A tyrosine in a surface loop is the landmark of this site on an NADPH-dependent FMN reductase from Micrococcales. Nearby lie a hydrophobic patch and several acidic side chains.

Target sequence: MSTVNISIITGGLALHSSSAQLADRFKDAVKAEATNRDLQPSIRTHHLSQYCYEIADFISNGYPEGELEALIAEVQDTDGIITVSPTFQASYSGLFKSFWDLLSMDDVAGTPTILGATGGSPRQSMVLDYAMRPLFTFLHADVVPTAIYATPNDLSVTETLAERVHQSARELLDRIQRRARN

Starting minibinder, 70 residues: SELTPEEKLKLVADDPSSPHAELARAAYEFMAANPGGEDKELLKEFNRQYGDLFSDNPVPSMRHLVEQVR

A model of the two together, with the target as the first chain:
């Protein structure tokens, strides 16, 4: 049984945000799919709302310290990324963008990555294609084909997203395993 | 003994293969102009005053440079 490290990064403003709920769905699906593959996932979830001041300090002074430095190092070394943002002002949240602005292609190129977004209206689902995917494509992350947009109604029913969430999880683990063989 | 951050900045500035050579040169000159200052505080102040002038992608470039020289 091989250990795989997966980092979950959420850009909501509260610990119990819709972004956190969608991230939990990905977490559970990865655990389930890893059992089918004789993998032991080591999953760490980080809510960027707990890093607001550290991120702002870094933007001002250029010097990451403390918990933010440790998070950046984890993201550089992780086997897979799951990252989820609410849709604020027709895009990812400012907090989400501010964290990812701290990283470059040198840090995350080739890392298997699941993208998720949450929002109040199904009309905003295109945020995955016009904002999220271009950001991570620029960073050269290995973004999995199946990205998930979820409304609160979608999150209220386990079965609504289940098939697609598990598809994303399988895509992530496939890429992690393929990369490990190289 | 080990090189200081200022000395490491000069090595990066003088390395033609480094993507941070221009940023490192600017930081080196700032630190040299402020002798006696604490290295960490001088790097922070350099970034506040000049950080985005020497890179097209200044936030991660400054982070990478700081990680390399501290």
């Amino acid at each position: 049984m091989s250990t795989v490290n997966i980092s979950i990064i959420t850009g909501g403003l509260a610990l119990h945000s819709s972004s956190a709920q969608l991230a939990d769905r990905f977490k559970d699906a990865v655990k389930a799919e890893a059992t089918n593959r004789d993998l032991q996932p080591s999953i760490r979830t980080h809510h960027l709302s707990q890093y607001c001041y550290e991120i702002a300090d870094f933007i001002s002074n250029g010097y990451p310290e403390g918990e933010l430095e440790a998070l950046i190092a984890e993201v550089q070394d992780t086997d897979g990324i799951i990252t989820v943002s609410p849709t604020f002002q027709a895009s990812y949240s400012g907090l989400f963008k501010s964290f990812w602005d701290l990283l470059s292609m040198d840090d995350v190129a080739g890392t298997p990555t699941i993208l998720g977004a949450t929002g109040g209206s199904p009309r905003q689902s295109m945020v995955l294609d016009y904002a999220m995917r271009p950001l991570f494509t620029f960073l050269h992350a290995d973004v999995v084909p199946t990205a998930i947009y979820a409304t609160p109604n979608d999150l209220s029913v386990t079965e609504t997203l289940a098939e697609r969430v598990h598809q994303s999880a399988r895509e992530l683990l496939d890429r992690i395993q393929r990369r490990a063989r190289n | 003994s080990e090189l200081t951050p200022e000395e490491k900045l000069k090595l990066v500035a003088d390395d033609p293969s480094s993507p941070h050579a221009e940023l490192a040169r600017a930081a080196y000159e700032f630190m040299a102009a402020n002798p006696g200052g604490e290295d960490k505080e001088l790097l922070k102040e350099f970034n506040r005053q000049y950080g985005d002038l020497f890179s097209d992608n200044p936030v991660p470039s400054m982070r990478h440079l700081v990680e390399q020289v501290r």

All structures and outcomes here came from computation, so any gain or loss in binding is a prediction rather than a measurement.

The binder's third and fourth helices flanked that tyrosine, target Y63. In each round, a script changed the binder and the variant was compared with the parent, the best design so far.

## Round 1: E67L

Binder E67, in helix 4, only grazed target Q76. Leucine there was disfavored by the calculation. The variant could not be placed confidently, and so slight an original contact does not explain the loss.

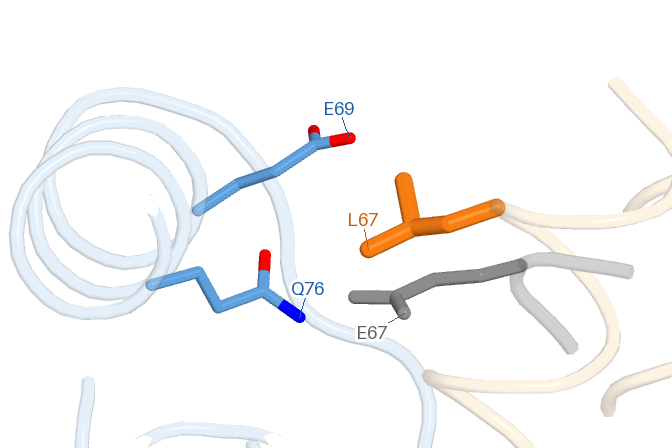
E67L near target E69 and Q76, with the old side chain gray, the new one orange and target residues blue. Here and below, any dashes link polar atoms that lie close in one sampled model; the description keeps to bonds found in a majority of the models.

## Round 2: V59M+R63V

In helix 4, V59 rested on target F58 and L102. R63 packed against target F58, P64 and I72, hydrogen-bonded to the L102 backbone and formed a salt bridge with D107. The pair was predicted to bind worse, and its pose was uncertain. Valine lacks arginine's reach and charge, though the methionine may also have contributed.

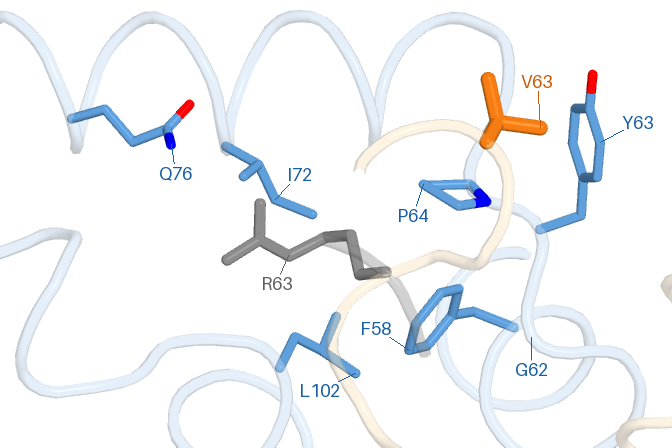
R63V overlaid on the parent's pose, among target F58, P64, I72 and L102.

## Round 3: R63F

This time only R63 changed, exchanging the arginine that linked the target's hydrophobic patch to D107 for an aromatic ring. The result was inferior by the score, with no reliable pose. Phenylalanine can pack, but probably could not make up for the lost polar bonds.

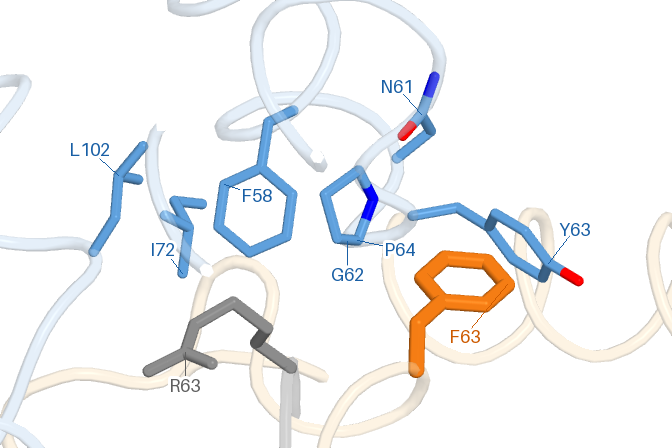
R63F superimposed on the parent's pose, beside target F58, P64 and I72.

## Round 4: K44E+N47D

In helix 3, K44 lay against target N61 and Y63 and paired with E65, while N47 touched N61 and G62. The calculation disfavored the two acids and left the binding mode unresolved. Charge reversal beside target E65 is a plausible cause, although neither change was tested alone.

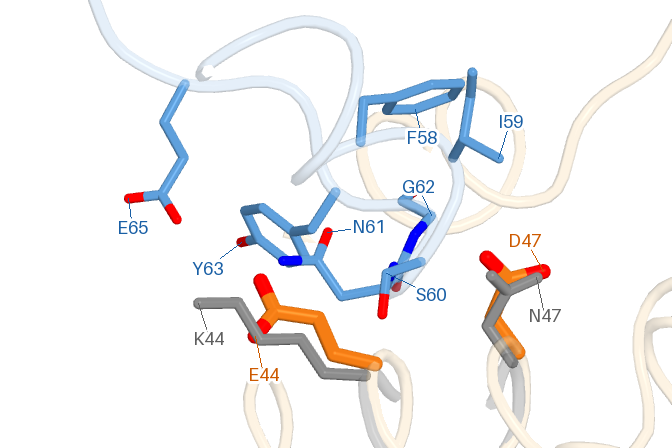
K44E+N47D laid onto the parent's pose, facing target N61, G62, Y63 and E65.

## Round 5: K44V+N47P

The same residues, which lined the target loop from N61 to E65, became valine and proline. Predicted binding was worse, and no trustworthy pose emerged. The salt bridge was again impossible, and proline, lacking a backbone amide hydrogen, may have disturbed the helix.

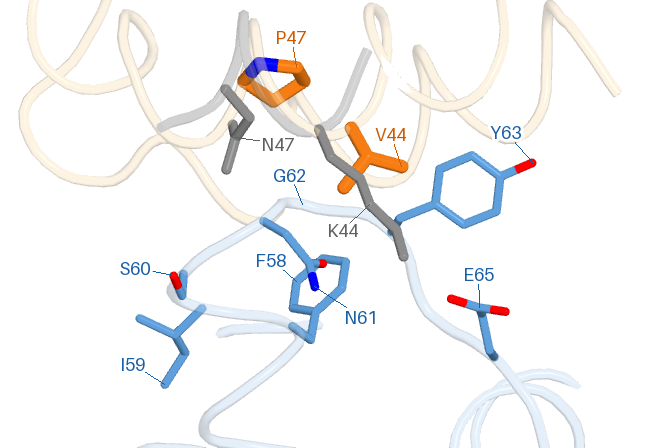
K44V+N47P overlaid on the parent's pose, along target N61, G62, Y63 and E65.

## Round 6: K40E

K40, a helical turn before K44, also leaned on target Y63 and paired with E65. Glutamate proved inferior by the score, and the model's placement was doubtful. An attraction to E65 had presumably become a repulsion.

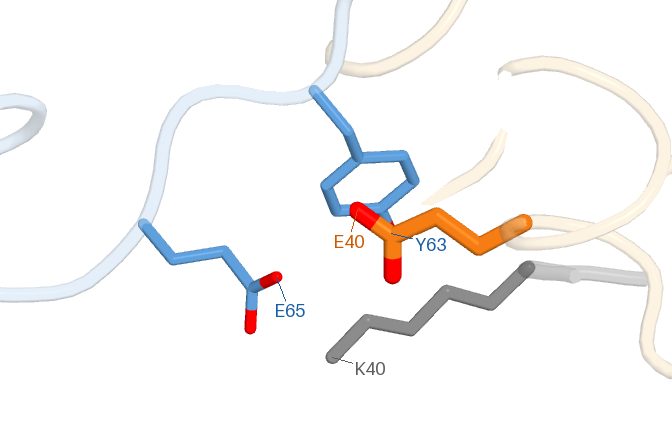
K40E superimposed on the parent's pose, near target Y63 and E65.

## Round 7: K40W

Tryptophan replaced the same lysine beside target Y63 and E65. This variant was predicted to bind worse and had no convincing pose. A large ring might stack on tyrosine, but cannot form a salt bridge.

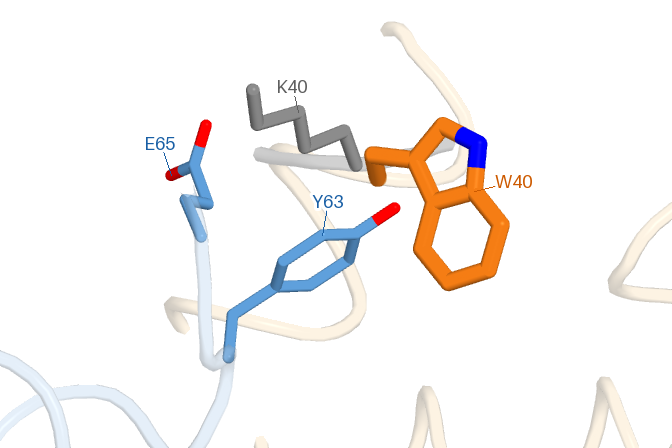
K40W laid onto the parent's pose, next to target Y63 and E65.

## Round 8: K40F

A smaller ring took the place of K40 and its contacts with target Y63 and E65. The calculation disfavored it, again without settling on a pose. All three substitutes lacked positive charge, suggesting that the pairing with E65 mattered.

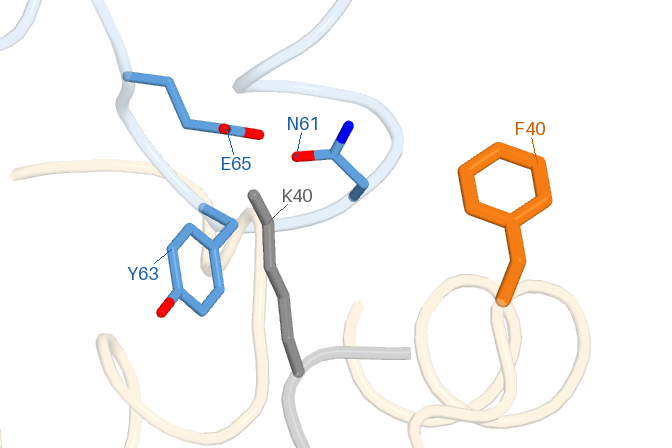
K40F overlaid on the parent's pose, with target N61, Y63 and E65.

## Round 9: R63Y

Binder R63, which packed by target F58 and bonded to L102 and D107, became tyrosine. The variant was inferior by the score, its position on the target uncertain. A hydroxyl can donate a hydrogen bond, but apparently was no substitute for arginine's charged tip.

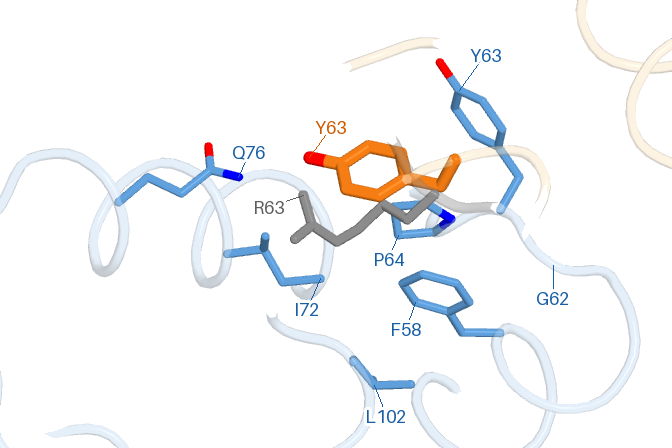
R63Y among target F58, P64, I72 and L102.

## Round 10: V59T+R63K

V59, on target F58 and L102, became polar threonine, while R63, the partner of target D107, became lysine. Binding was predicted to be worse, with no dependable pose. Keeping the charge was not enough in this pair: lysine may have missed arginine's hydrogen-bond geometry, or threonine may have suited the greasy patch poorly.

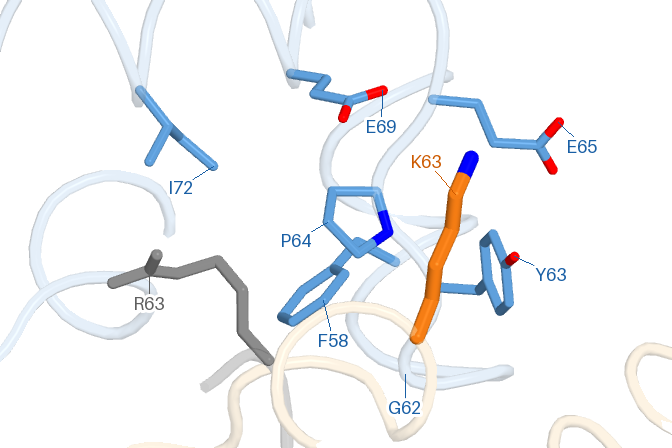
R63K superimposed on the parent's pose, near target F58, P64, E69 and I72.

## Round 11: N47F+H64K

N47 touched target N61 and G62, and H64, in helix 4, hydrogen-bonded to target D107. The calculation strongly favored this pair, which became the parent.

F47 covered target S60 as well as N61 and G62. K64 hydrogen-bonded to target S104 and formed salt bridges with D106 and D107. Elsewhere, binder P60 gained contact with target L102, and binder E67 came close to the like-charged target E69. Broader loop packing and a dependable positive charge beside two aspartates could both have helped, but their shares are unknown.

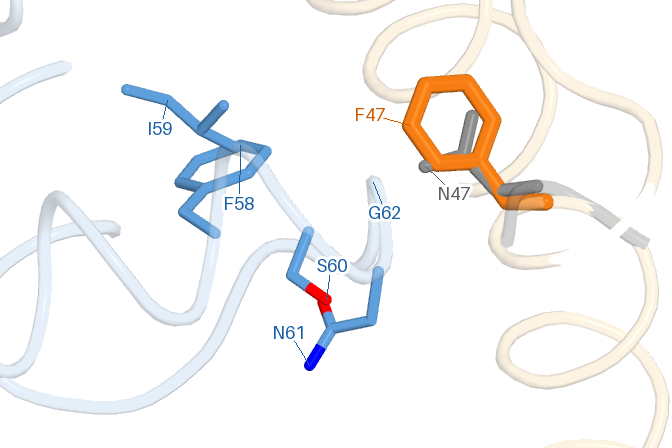
N47F against target S60, N61 and G62.

## Round 12: R48S+R63I

R48, in helix 3, rested on target N61, while R63 still packed against F58, P64 and I72 and bonded to L102 and D107. The variant was predicted to bind far worse and could not be positioned reliably. Losing R63 was the likely problem, given the earlier rounds, but shortening R48 may have added to it.

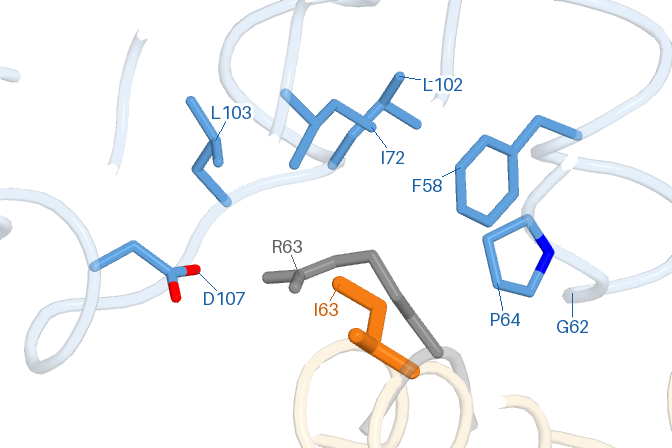
R63I laid onto the parent's pose, among target F58, P64, I72, L102 and D107.

## Round 13: L43G

L43, in helix 3, packed on target Y63. Glycine was far inferior by the score. It only brushed target N61 and Y63, so the loss probably reflected missing cover for the tyrosine, perhaps along with a less stable helix.

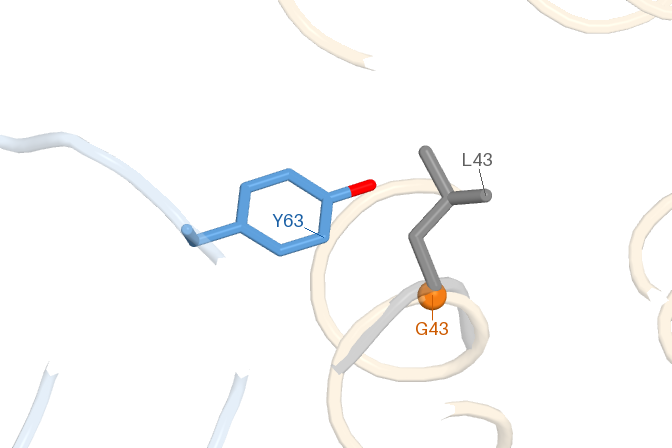
L43G beside target Y63.

## Round 14: E67L

The change from round 1 was now made in a parent where E67 sat near target E69. It was favored by the calculation and carried forward.

L67 packed on target P64. Binder R63 traded its bonds to target L102 and D107 for a salt bridge with E69 and a hydrogen bond to Q76, while binder R70 lost its salt bridge with E69. Replacing a repulsion with nonpolar packing probably helped. That repulsion appeared only after round 11, which may explain why one change had opposite outcomes in different parents.

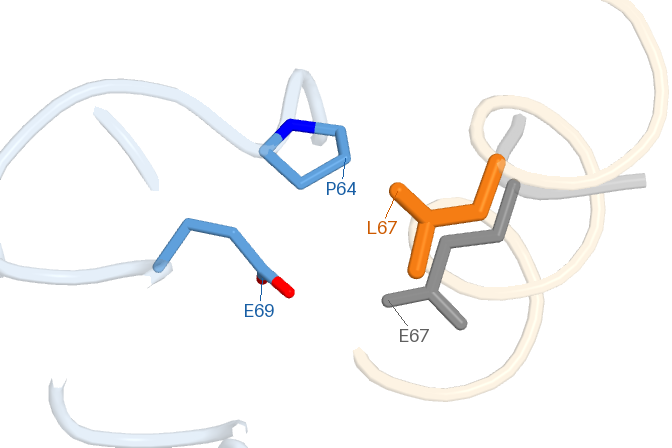
E67L next to target P64 and E69.

## Round 15: L43F+V59L

L43 lay on target Y63, and V59 by now touched target F58, I59 and L102. The enlarged pair was superior by the score and became the parent. Both residues kept the same partners, so the contacts alone do not explain the gain. One or both may have filled the available space more snugly.

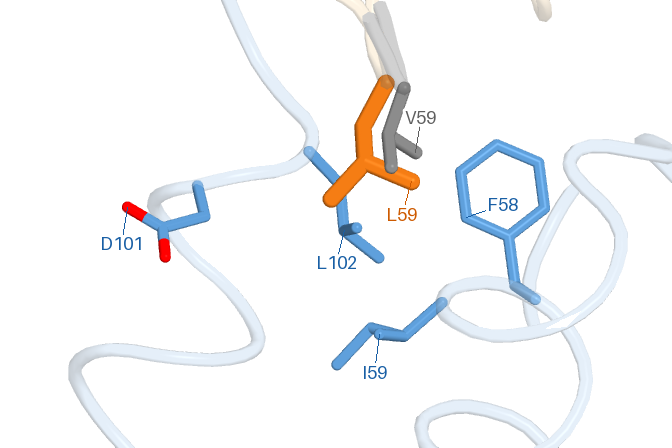
V59L near target F58, I59, D101 and L102.

## Round 16: L59F+R70E

L59 sat on target F58, I59 and L102, and the terminal R70 hydrogen-bonded to the backbone of target P64. The calculation disfavored the combination.

F59 kept those contacts and reached target D101, but E70 scarcely met target Y63, and binder R48 left target N61. The lost hydrogen bond, an added acid near an acidic surface, or crowding by the ring could each have been responsible.

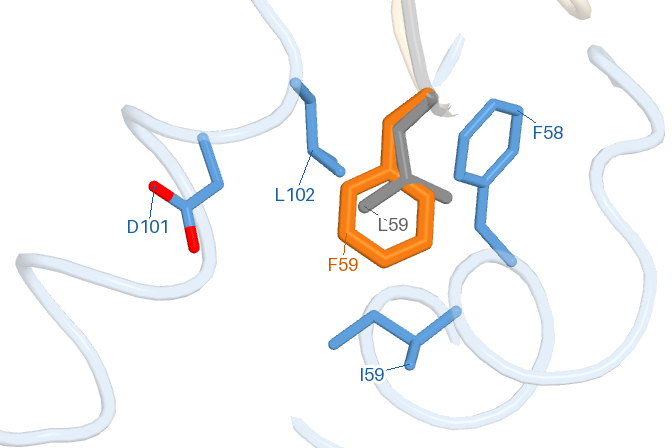
L59F beside target F58, I59, D101 and L102.

## Round 17: L59Y+P60L

L59 occupied the same hydrophobic patch, with P60 alongside on target L102, L103 and S104. This variant was predicted to bind much worse.

L60 kept proline's partners, but Y59 lost target L102. Binder N57 gained a hydrogen bond to the target D101 backbone, while R48 lost target N61 and K64 lost its salt bridge with D107. A bulkier ring, the removal of a rigid proline, or both may have shifted the start of helix 4.

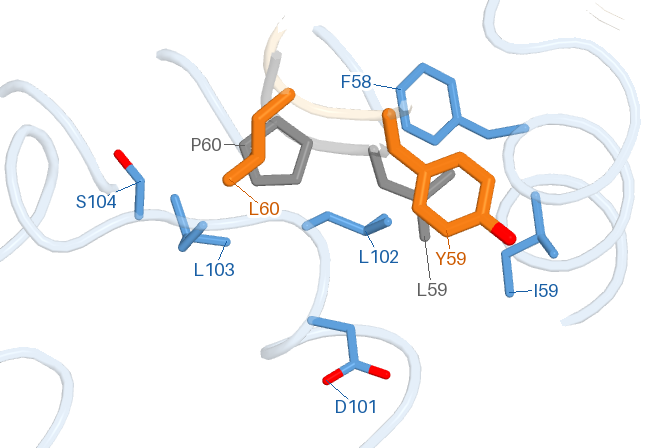
L59Y+P60L against target F58, I59 and D101 through S104.

## The resulting design

The best design came from round 15 and carried L43F+N47F+V59L+H64K+E67L. It was predicted to bind far better than the start, with a confidently modelled interface.

Final sequence: SELTPEEKLKLVADDPSSPHAELARAAYEFMAANPGGEDKELFKEFFRQYGDLFSDNPLPSMRKLVLQVR

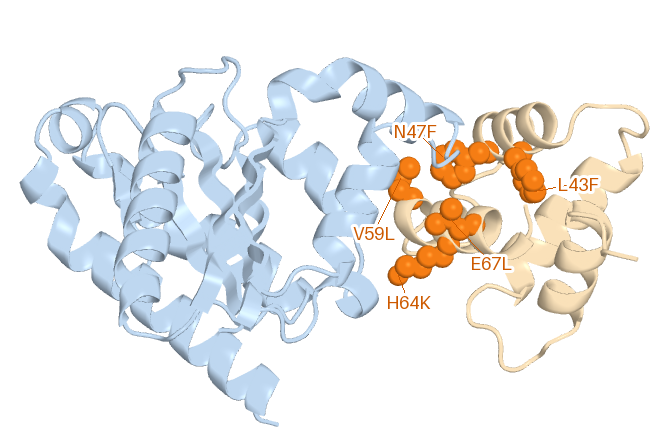
The final complex, with the target pale blue, the binder pale orange and the changed side chains as orange spheres.

The predictions favor a binder that covers the target's Y63 loop with nonpolar side chains: phenylalanine at binder position 43 on target Y63, phenylalanine at 47 over S60 to G62, and leucine at 67 on P64. On the target's F58, I59 and L102 patch, they favor leucine at binder position 59 with P60 beside it. Of the five retained changes, only E67L was tested alone, and its benefit depended on the parent.

Around this packing, the predictions favor positive charge: binder K40 and K44 for target E65, K64 for D107 and S104, and R63, whose long side chain packs on F58, P64 and I72 while its tip reaches E69 and Q76. They argue against replacing K40 or R63, stripping the side chain from position 43, or placing acids opposite target E65 and E69. Aromatic rings at 59 and proline at 47 also call for caution, although each was disfavored only alongside another change.